Target, a PilZ domain-containing protein: MTTTRPDEIRPDKATPTEPLAYPVPFLFDRSAPPRYRLRNASLETLTGIRFSLLGAGSMPVQAPITLGPGETAEIRIHGNDLARSTVLVVRWHRDNGDEYLWRASF

Starting nanobody, numbered sequentially: EVKLVESGGGLVQPGGSLRLSCAASGFAVSSNVVGWYRQTPGKQRDLVADINSEGSTYYGDSVKGRFTISRDNTKNTVYLQMNSLKPEDTAVYYCAALVDLDSYKLYWGQGTQVTVSS

Modelled complex:
């Protein structure tokens, strides 16, 4: 048995902290067209989640959704050659009320 | 302070044209994603078009071939040229930008009304 504890966190100093980058909170699963899945991979509940297409393709109009941590939404998107011709735009809100946007390729 | 001010909306007949302008301050349009959205009463804001930092343009299917997004870096302004307008294009048009690429936060303008009616 080995009890090695690498020190991954240094709780040490009161310096001004630069804001951490906010990573895209979604994993986009493209494996089963025309069914696409979007999983909230963050630890936050995300609200007002909306989808739009730029370029070719179609999807049903949807009401905004909420995804808690680990939850998945399914989106039906139809089109020819979406990877070359289309961008999925995902918008959402965080708890502070600000709106965010991610441009996902297919 | 990031600020986006739309102008150029108005009343136009079907088949007509309008040019919307989005004057930006607090960031450079040449370095950020800037887009146009539209909203009809009771509905969500729909993405119409955007232009990325490299100058590549993208369009929603319902406007492709009729609308053109462009920018003038000297005036720090993004435009939406709208041709062959239809009654279905009637909406409030909003400019929005992704200014801090590390945060994906979207900043909005106040909107300008476009009405297509005979």
């Amino acid at each position: 048995m080995t009890t090695t504890r690498p020190d991954e966190i240094r709780p040490d100093k009161a310096t001004p902290t630069e804001p951490l980058a906010y990573p895209v909170p979604f994993l986009f699963d493209r494996s089963a067209p025309p069914r696409y899945r979007l999983r909230n991979a963050s630890l936050e509940t995300l609200t007002g989640i909306r989808f739009s297409l730029l370029g070719a393709g179609s999807m049903p109009v949807q009401a905004p959704i909420t995804l808690g941590p680990g939850e998945t939404a399914e989106i039906r998107i139809h089109g020819n050659d979406l990877a070359r011709s289309t961008v999925l735009v995902v918008r959402w809100h965080r708890d502070n009320g600000d709106e965010y946007l991610w441009r996902a390729s297919f | 302070e990031v600020k986006l001010v739309e102008s150029g909306g108005g009343l136009v007949q079907p088949g007509g044209s309008l040019r919307l302008s989005c004057a930006a301050s607090g960031f450079a349009v040449s370095s950020n994603v800037v887009g146009w959205y539209r909203q009809t009463p009771g509905k969500q804001r729909d993405l119409v078009a955007d232009i990325n930092s490299e100058g590549s343009t993208y369009y929603g299917d319902s406007v492709k071939g009729r609308f053109t997004i462009s920018r003038d870096n000297t005036k720090n302004t993004v435009y939406l040229q709208m041709n062959s307008l239809k009654p279905e294009d009637t909406a409030v048009y909003y400019c929005a930008a992704l200014v801090d690429l590390d945060s994906y936060k979207l900043y909005w303008g106040q909107g300008t009304q476009v009405t297509v009616s005979s």

All structures and outcomes here come from computation rather than measurement.

## Round 1: All three CDRs

Problem: Does A28→T + Y58→F + K105→R strengthen the nanobody's binding?

Solution: No, predicted binding weakens. Originally, A28 in CDR1 has no stable contact, Y58 in CDR2 rests on target L54, V87 and R103, and K105 in CDR3 lies against target Y100 and forms a salt bridge with target D98. The mutations look mild, yet the variant cannot be placed reliably, and none can be blamed individually.

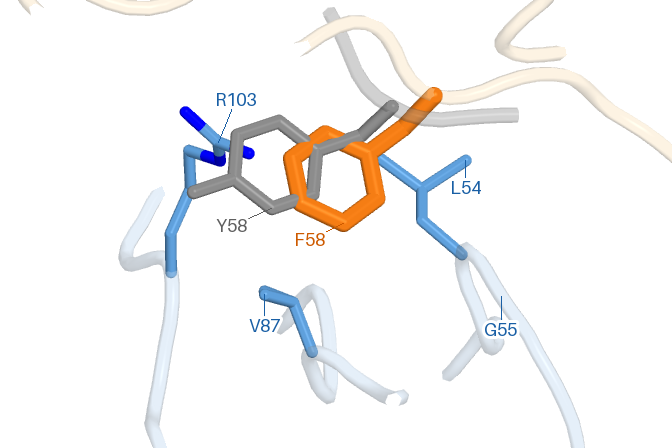
Y58→F near target L54, V87 and R103, with the old side chain gray, the new one orange and target residues blue. Dashes in these pictures mark polar contacts in a single prediction; the text goes by what most predictions agree on, which may be fewer bonds.

## Round 2: Isoleucine at 50

Problem: Which way does affinity move with D50→I?

Solution: Downward, in the prediction. D50 in CDR2 forms a salt bridge with target R103. Isoleucine offers no charge to pair with that arginine, which may be why no convincing complex emerges.

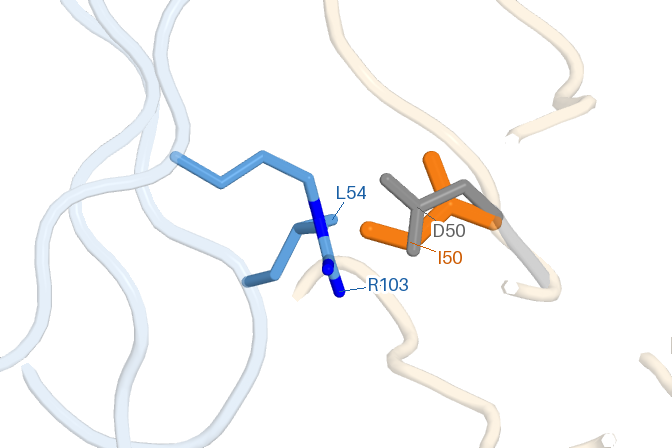
D50→I, overlaid on the earlier pose, beside target L54 and R103.

## Round 3: Arginine at 58

Problem: Is Y58→R affinity-enhancing, affinity-reducing or affinity-neutral?

Solution: Affinity-reducing, as modelled. A positive side chain replaces the ring that covers target L54, V87 and R103. Repulsion from target R103 is plausible, though the variant's placement is too uncertain to show it.

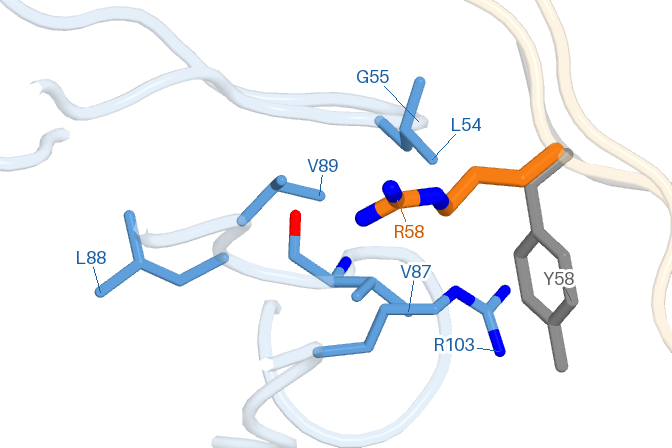
Y58→R, overlaid on the earlier pose, near target L54, V87 and R103.

## Round 4: CDR2 and CDR3

Problem: Does N52→G + S103→N + L106→I tighten binding?

Solution: No, binding is expected to weaken. N52 in CDR2 only grazes target R103, as S103 in CDR3 does target Y22 and Y100. Binder L106 is more engaged, lying against target E99 and L101 with a backbone hydrogen bond to the former. Isoleucine branches closer to the backbone and might disturb this fit, but with three mutations and no dependable structure, the cause stays open.

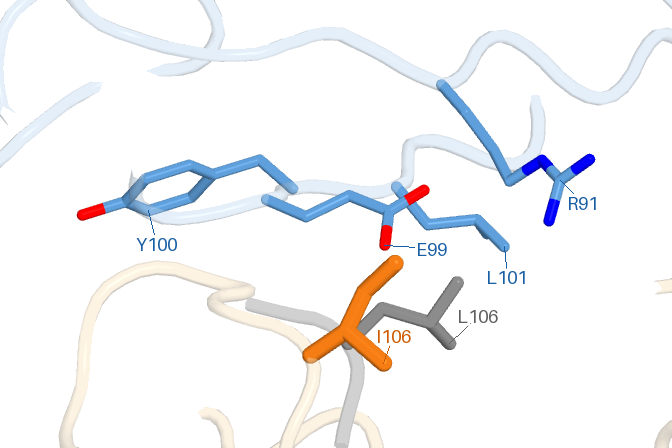
L106→I among target R91, E99, Y100 and L101.

## Round 5: Phenylalanine at 98

Problem: Where does L98→F take affinity?

Solution: Downward, by prediction. L98 in CDR3 makes a hydrophobic contact with target L101. A rigid aromatic ring may be too bulky here, although the new geometry is unresolved. The starting design remains the current lead.

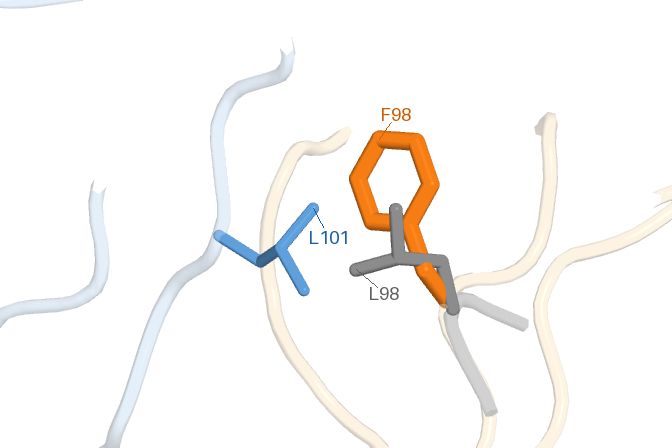
L98→F beside target L101.

## Round 6: Valine at 98

Problem: Categorise L98→V: does it enhance, reduce or preserve affinity?

Solution: It greatly enhances predicted affinity, and this variant becomes the current lead. Valine meets target L101 just as leucine does, so the contacts alone do not explain the gain. Taken with the phenylalanine result, it suggests that a compact hydrophobic side chain lets the surfaces settle together better.

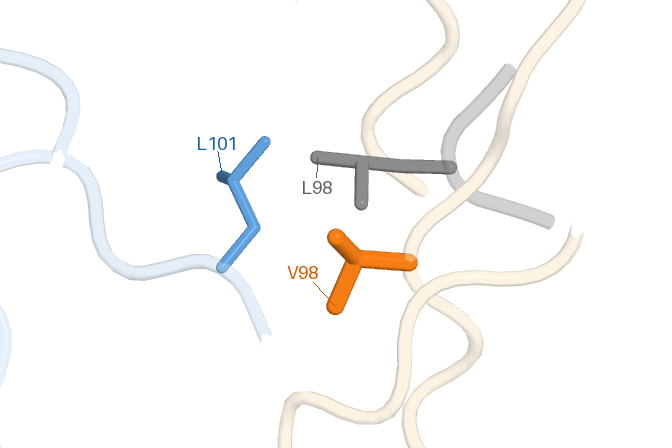
L98→V beside target L101.

## Round 7: Tryptophan at 103

Problem: Does S103→W strengthen binding?

Solution: No, modelled binding is much weaker. This CDR3 serine just brushes target Y22 and Y100, whereas tryptophan presses against target A21 and Y22. Added contact need not help: the large ring may fit poorly beside this target loop.

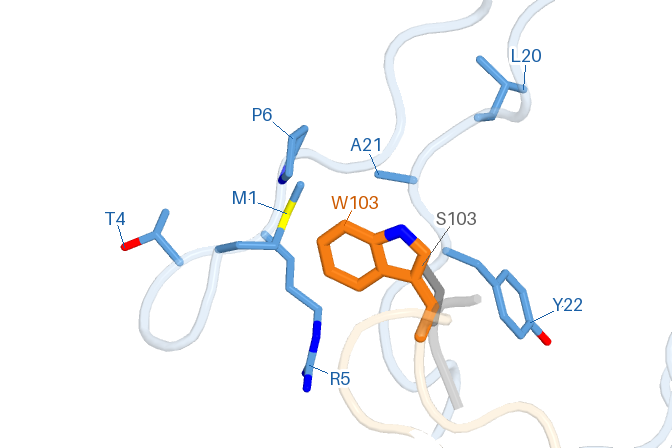
S103→W near target L20, A21 and Y22.

## Round 8: Methionine at 103

Problem: Which way does affinity move with S103→M?

Solution: Sharply downward, as computed. Methionine trades serine's light touches for contact with target A21, while binder Y58 loses contact with target R103. Since a flexible chain also fares badly, bulk or hydrophobicity seems a likelier problem than ring shape.

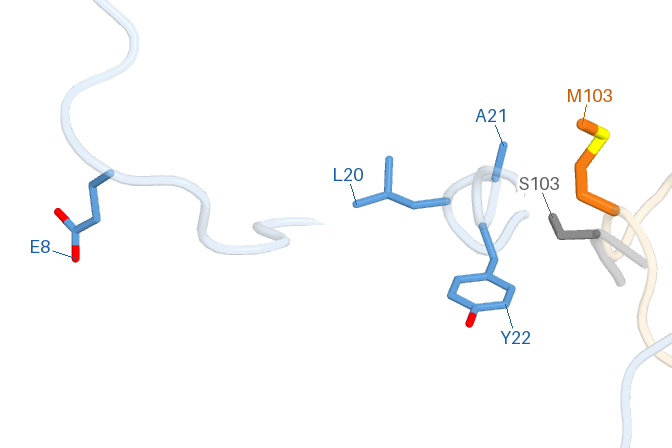
S103→M near target E8, L20, A21 and Y22.

## Round 9: Asparagine at 50

Problem: Is D50→N affinity-enhancing, affinity-reducing or affinity-neutral?

Solution: Strongly affinity-reducing in the prediction, with no trustworthy binding arrangement. Asparagine is about the size of aspartate but cannot form its salt bridge with target R103. Both polar and hydrophobic neutral replacements lose ground, pointing to the negative charge as the useful feature.

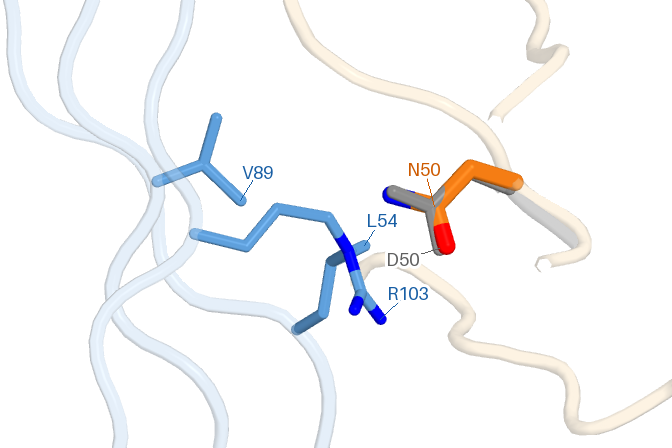
D50→N, overlaid on the earlier pose, near target L54, V89 and R103.

## Round 10: Two tyrosines

Problem: Does Y58→L + Y104→N strengthen binding?

Solution: Yes, predicted binding strengthens, and both mutations enter the current lead. Binder L58 keeps the hydrophobic contacts with target L54 and V87 but no longer reaches target R103. In CDR3, N104 gives up contact with target V24 while retaining the backbone hydrogen bond to target L101. Neither ring appears essential, though these losses do not reveal which mutation helps or why.

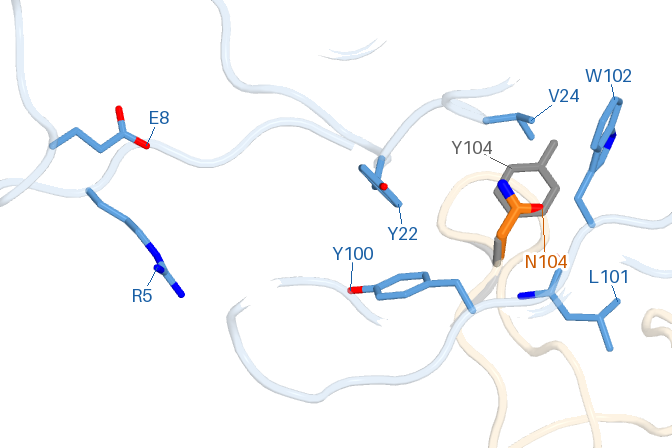
Y104→N near target Y22, V24, L101 and W102.

## Round 11: Positions 58, 59 and 105

Problem: In which direction does L58→I + Y59→W + K105→L shift affinity?

Solution: Far downward, as modelled. In the current lead, L58 sits on target L54 and V87, its CDR2 neighbour Y59 bonds backbone to backbone with target G55, and K105 contacts target D98 and Y100. Leucine cannot keep lysine's salt bridge, and the reshaped CDR2 may also matter. The variant has no well-defined placement, and these effects cannot be separated.

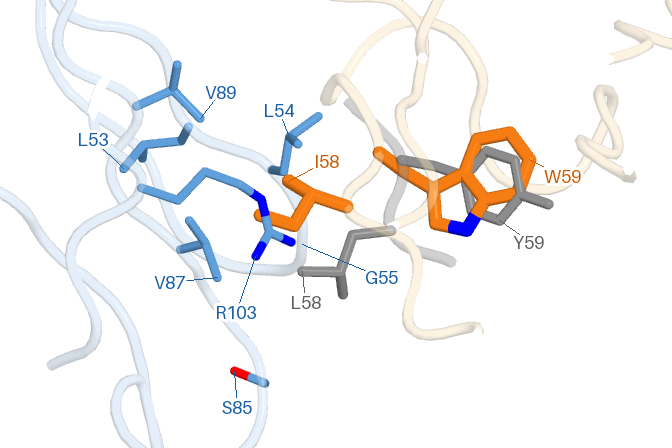
L58→I + Y59→W, overlaid on the earlier pose, near target L54, G55 and V87.

## Round 12: Position 58 revisited

Problem: Categorise L58→R as enhancing, reducing or neutral for affinity.

Solution: Strongly reducing, by prediction. Arginine retains contact with target L54 and V87 and adds a hydrogen bond to the backbone of target S85, but brings its positive charge close to target R103. Binder D50 also loses contact with target L54, and binder Y59 loses its bond to target G55. Repulsion and a disturbed CDR2 probably outweigh the new bond, consistent with round 3.

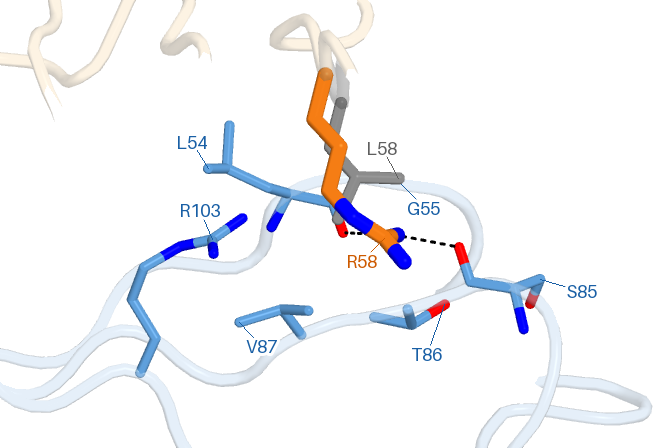
L58→R among target L54, G55, S85, V87 and R103.

## Round 13: Rearranging charges

Problem: Does N52→E + E54→G + N104→R tighten binding?

Solution: Yes, binding is predicted to tighten, and all three join the current lead. In CDR2, E52 only skims target R103, as asparagine does, and binder position 54 has no lasting contact either way. Binder R104 keeps the backbone bond to target L101 and restores contact with target V24. Its long side chain may help, as may an acid near target R103, but neither is tested alone.

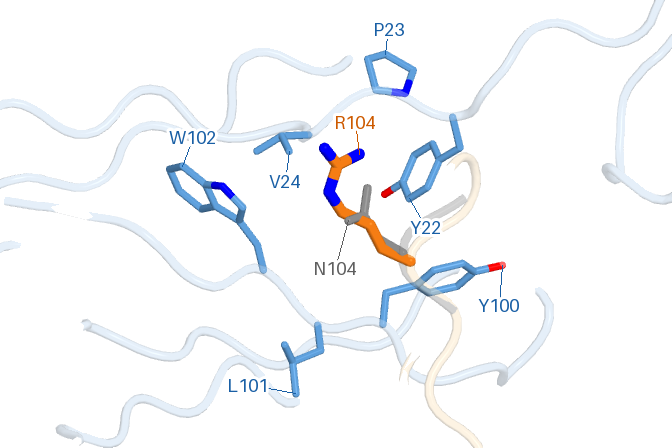
N104→R near target Y22, V24, L101 and W102.

## Round 14: Positions 59, 104 and 106

Problem: Which way does affinity go with Y59→F + R104→K + L106→F?

Solution: Steeply downward, as computed. Binder Y59, R104 and L106 make backbone hydrogen bonds to target G55, L101 and E99 respectively. R104 also touches target V24, and L106 nestles against target R91, E99 and L101. Phenylalanine might crowd that spot, but the complex is too uncertain to single out a cause.

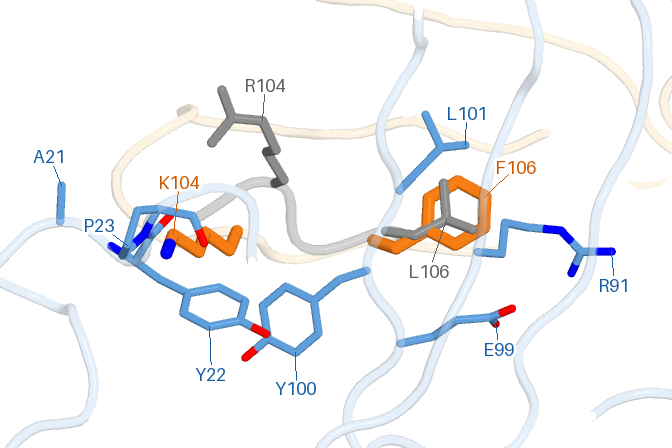
R104→K + L106→F, overlaid on the earlier pose, near target Y22, R91, E99 and L101.

## Round 15: Isoleucine in CDR1

Problem: Is S31→I affinity-enhancing, affinity-reducing or affinity-neutral?

Solution: Affinity-enhancing in the prediction, so the current lead takes it on. Neither serine nor isoleucine consistently touches the target. Elsewhere, binder E52 now rests against target R103, and framework residue K64 gains a hydrogen bond to the backbone of target G55. The benefit appears indirect, perhaps through a shift in how the loops sit.

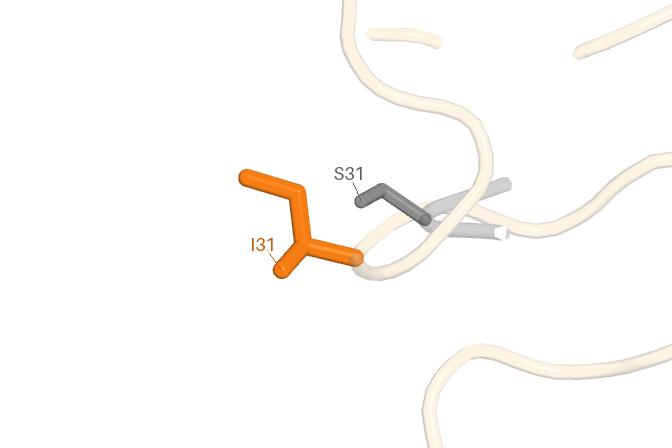
S31→I, with no target residue close enough to draw.

## Round 16: Two CDR3 positions

Problem: Does D100→N + R104→Y strengthen binding?

Solution: No, predicted binding weakens, and the current lead stands. Binder position 100 loses its faint touch on target P19. Y104 keeps the contact with target V24 and the bond to target L101 and adds contact with target W102, while binder L106 gains target Y100. However, hydrogen bonds from binder R104 and D102 to the backbone of target Y22 disappear. They may be worth more than the added packing, though either mutation could be responsible.

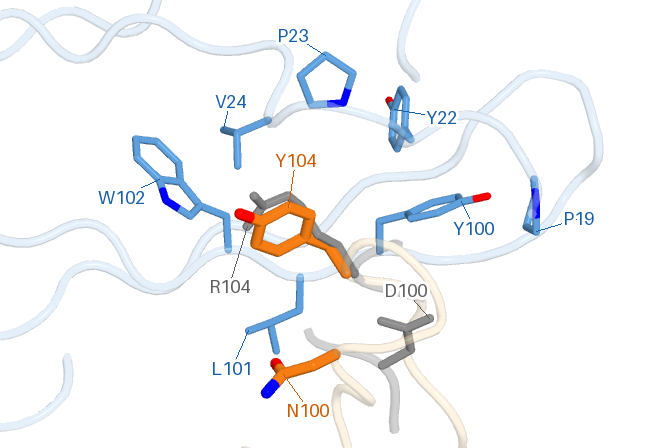
D100→N + R104→Y near target P19, Y22, V24 and W102.

## What the predictions favor

The best design carries S31→I + N52→E + E54→G + Y58→L + L98→V + Y104→R. It is predicted to bind far better than the start, with a confidently modelled interface.

Its sequence: EVKLVESGGGLVQPGGSLRLSCAASGFAVSINVVGWYRQTPGKQRDLVADIESGGSTLYGDSVKGRFTISRDNTKNTVYLQMNSLKPEDTAVYYCAAVVDLDSRKLYWGQGTQVTVSS

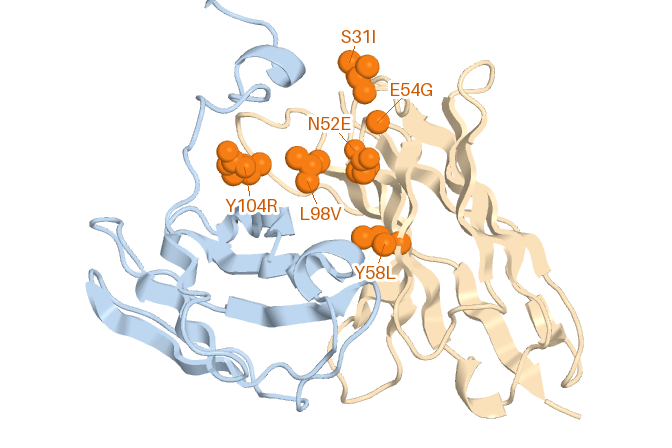
The final complex, with the target pale blue, the binder pale orange and side chains that differ from the start as orange spheres.

The predictions favor a CDR3 that pairs backbone to backbone with the target strand, binder 104 with target L101 and binder 106 with target E99. Around this pairing, the best design has compact, hydrophobic V98, small S103, L106, a positive K105 facing target D98, and R104 reaching target Y22 and V24. The preferences at binder 98 and 103 rest on single mutations; those at 104 to 106 come from combinations and are less certain.

In CDR2, the predictions favor a negative D50 opposite target R103 and an uncharged, hydrophobic residue such as L58 over target L54 and V87, with the binder's Y59 backbone bonded to target G55. Binder V33 and framework residues Y37, Q44, R45, L47 and W108 also carry the interface, though no round tests them.

The changes to avoid, on these predictions, are neutralising binder position 50, placing arginine at 58 near target R103, and adding bulk at binder 98 or 103.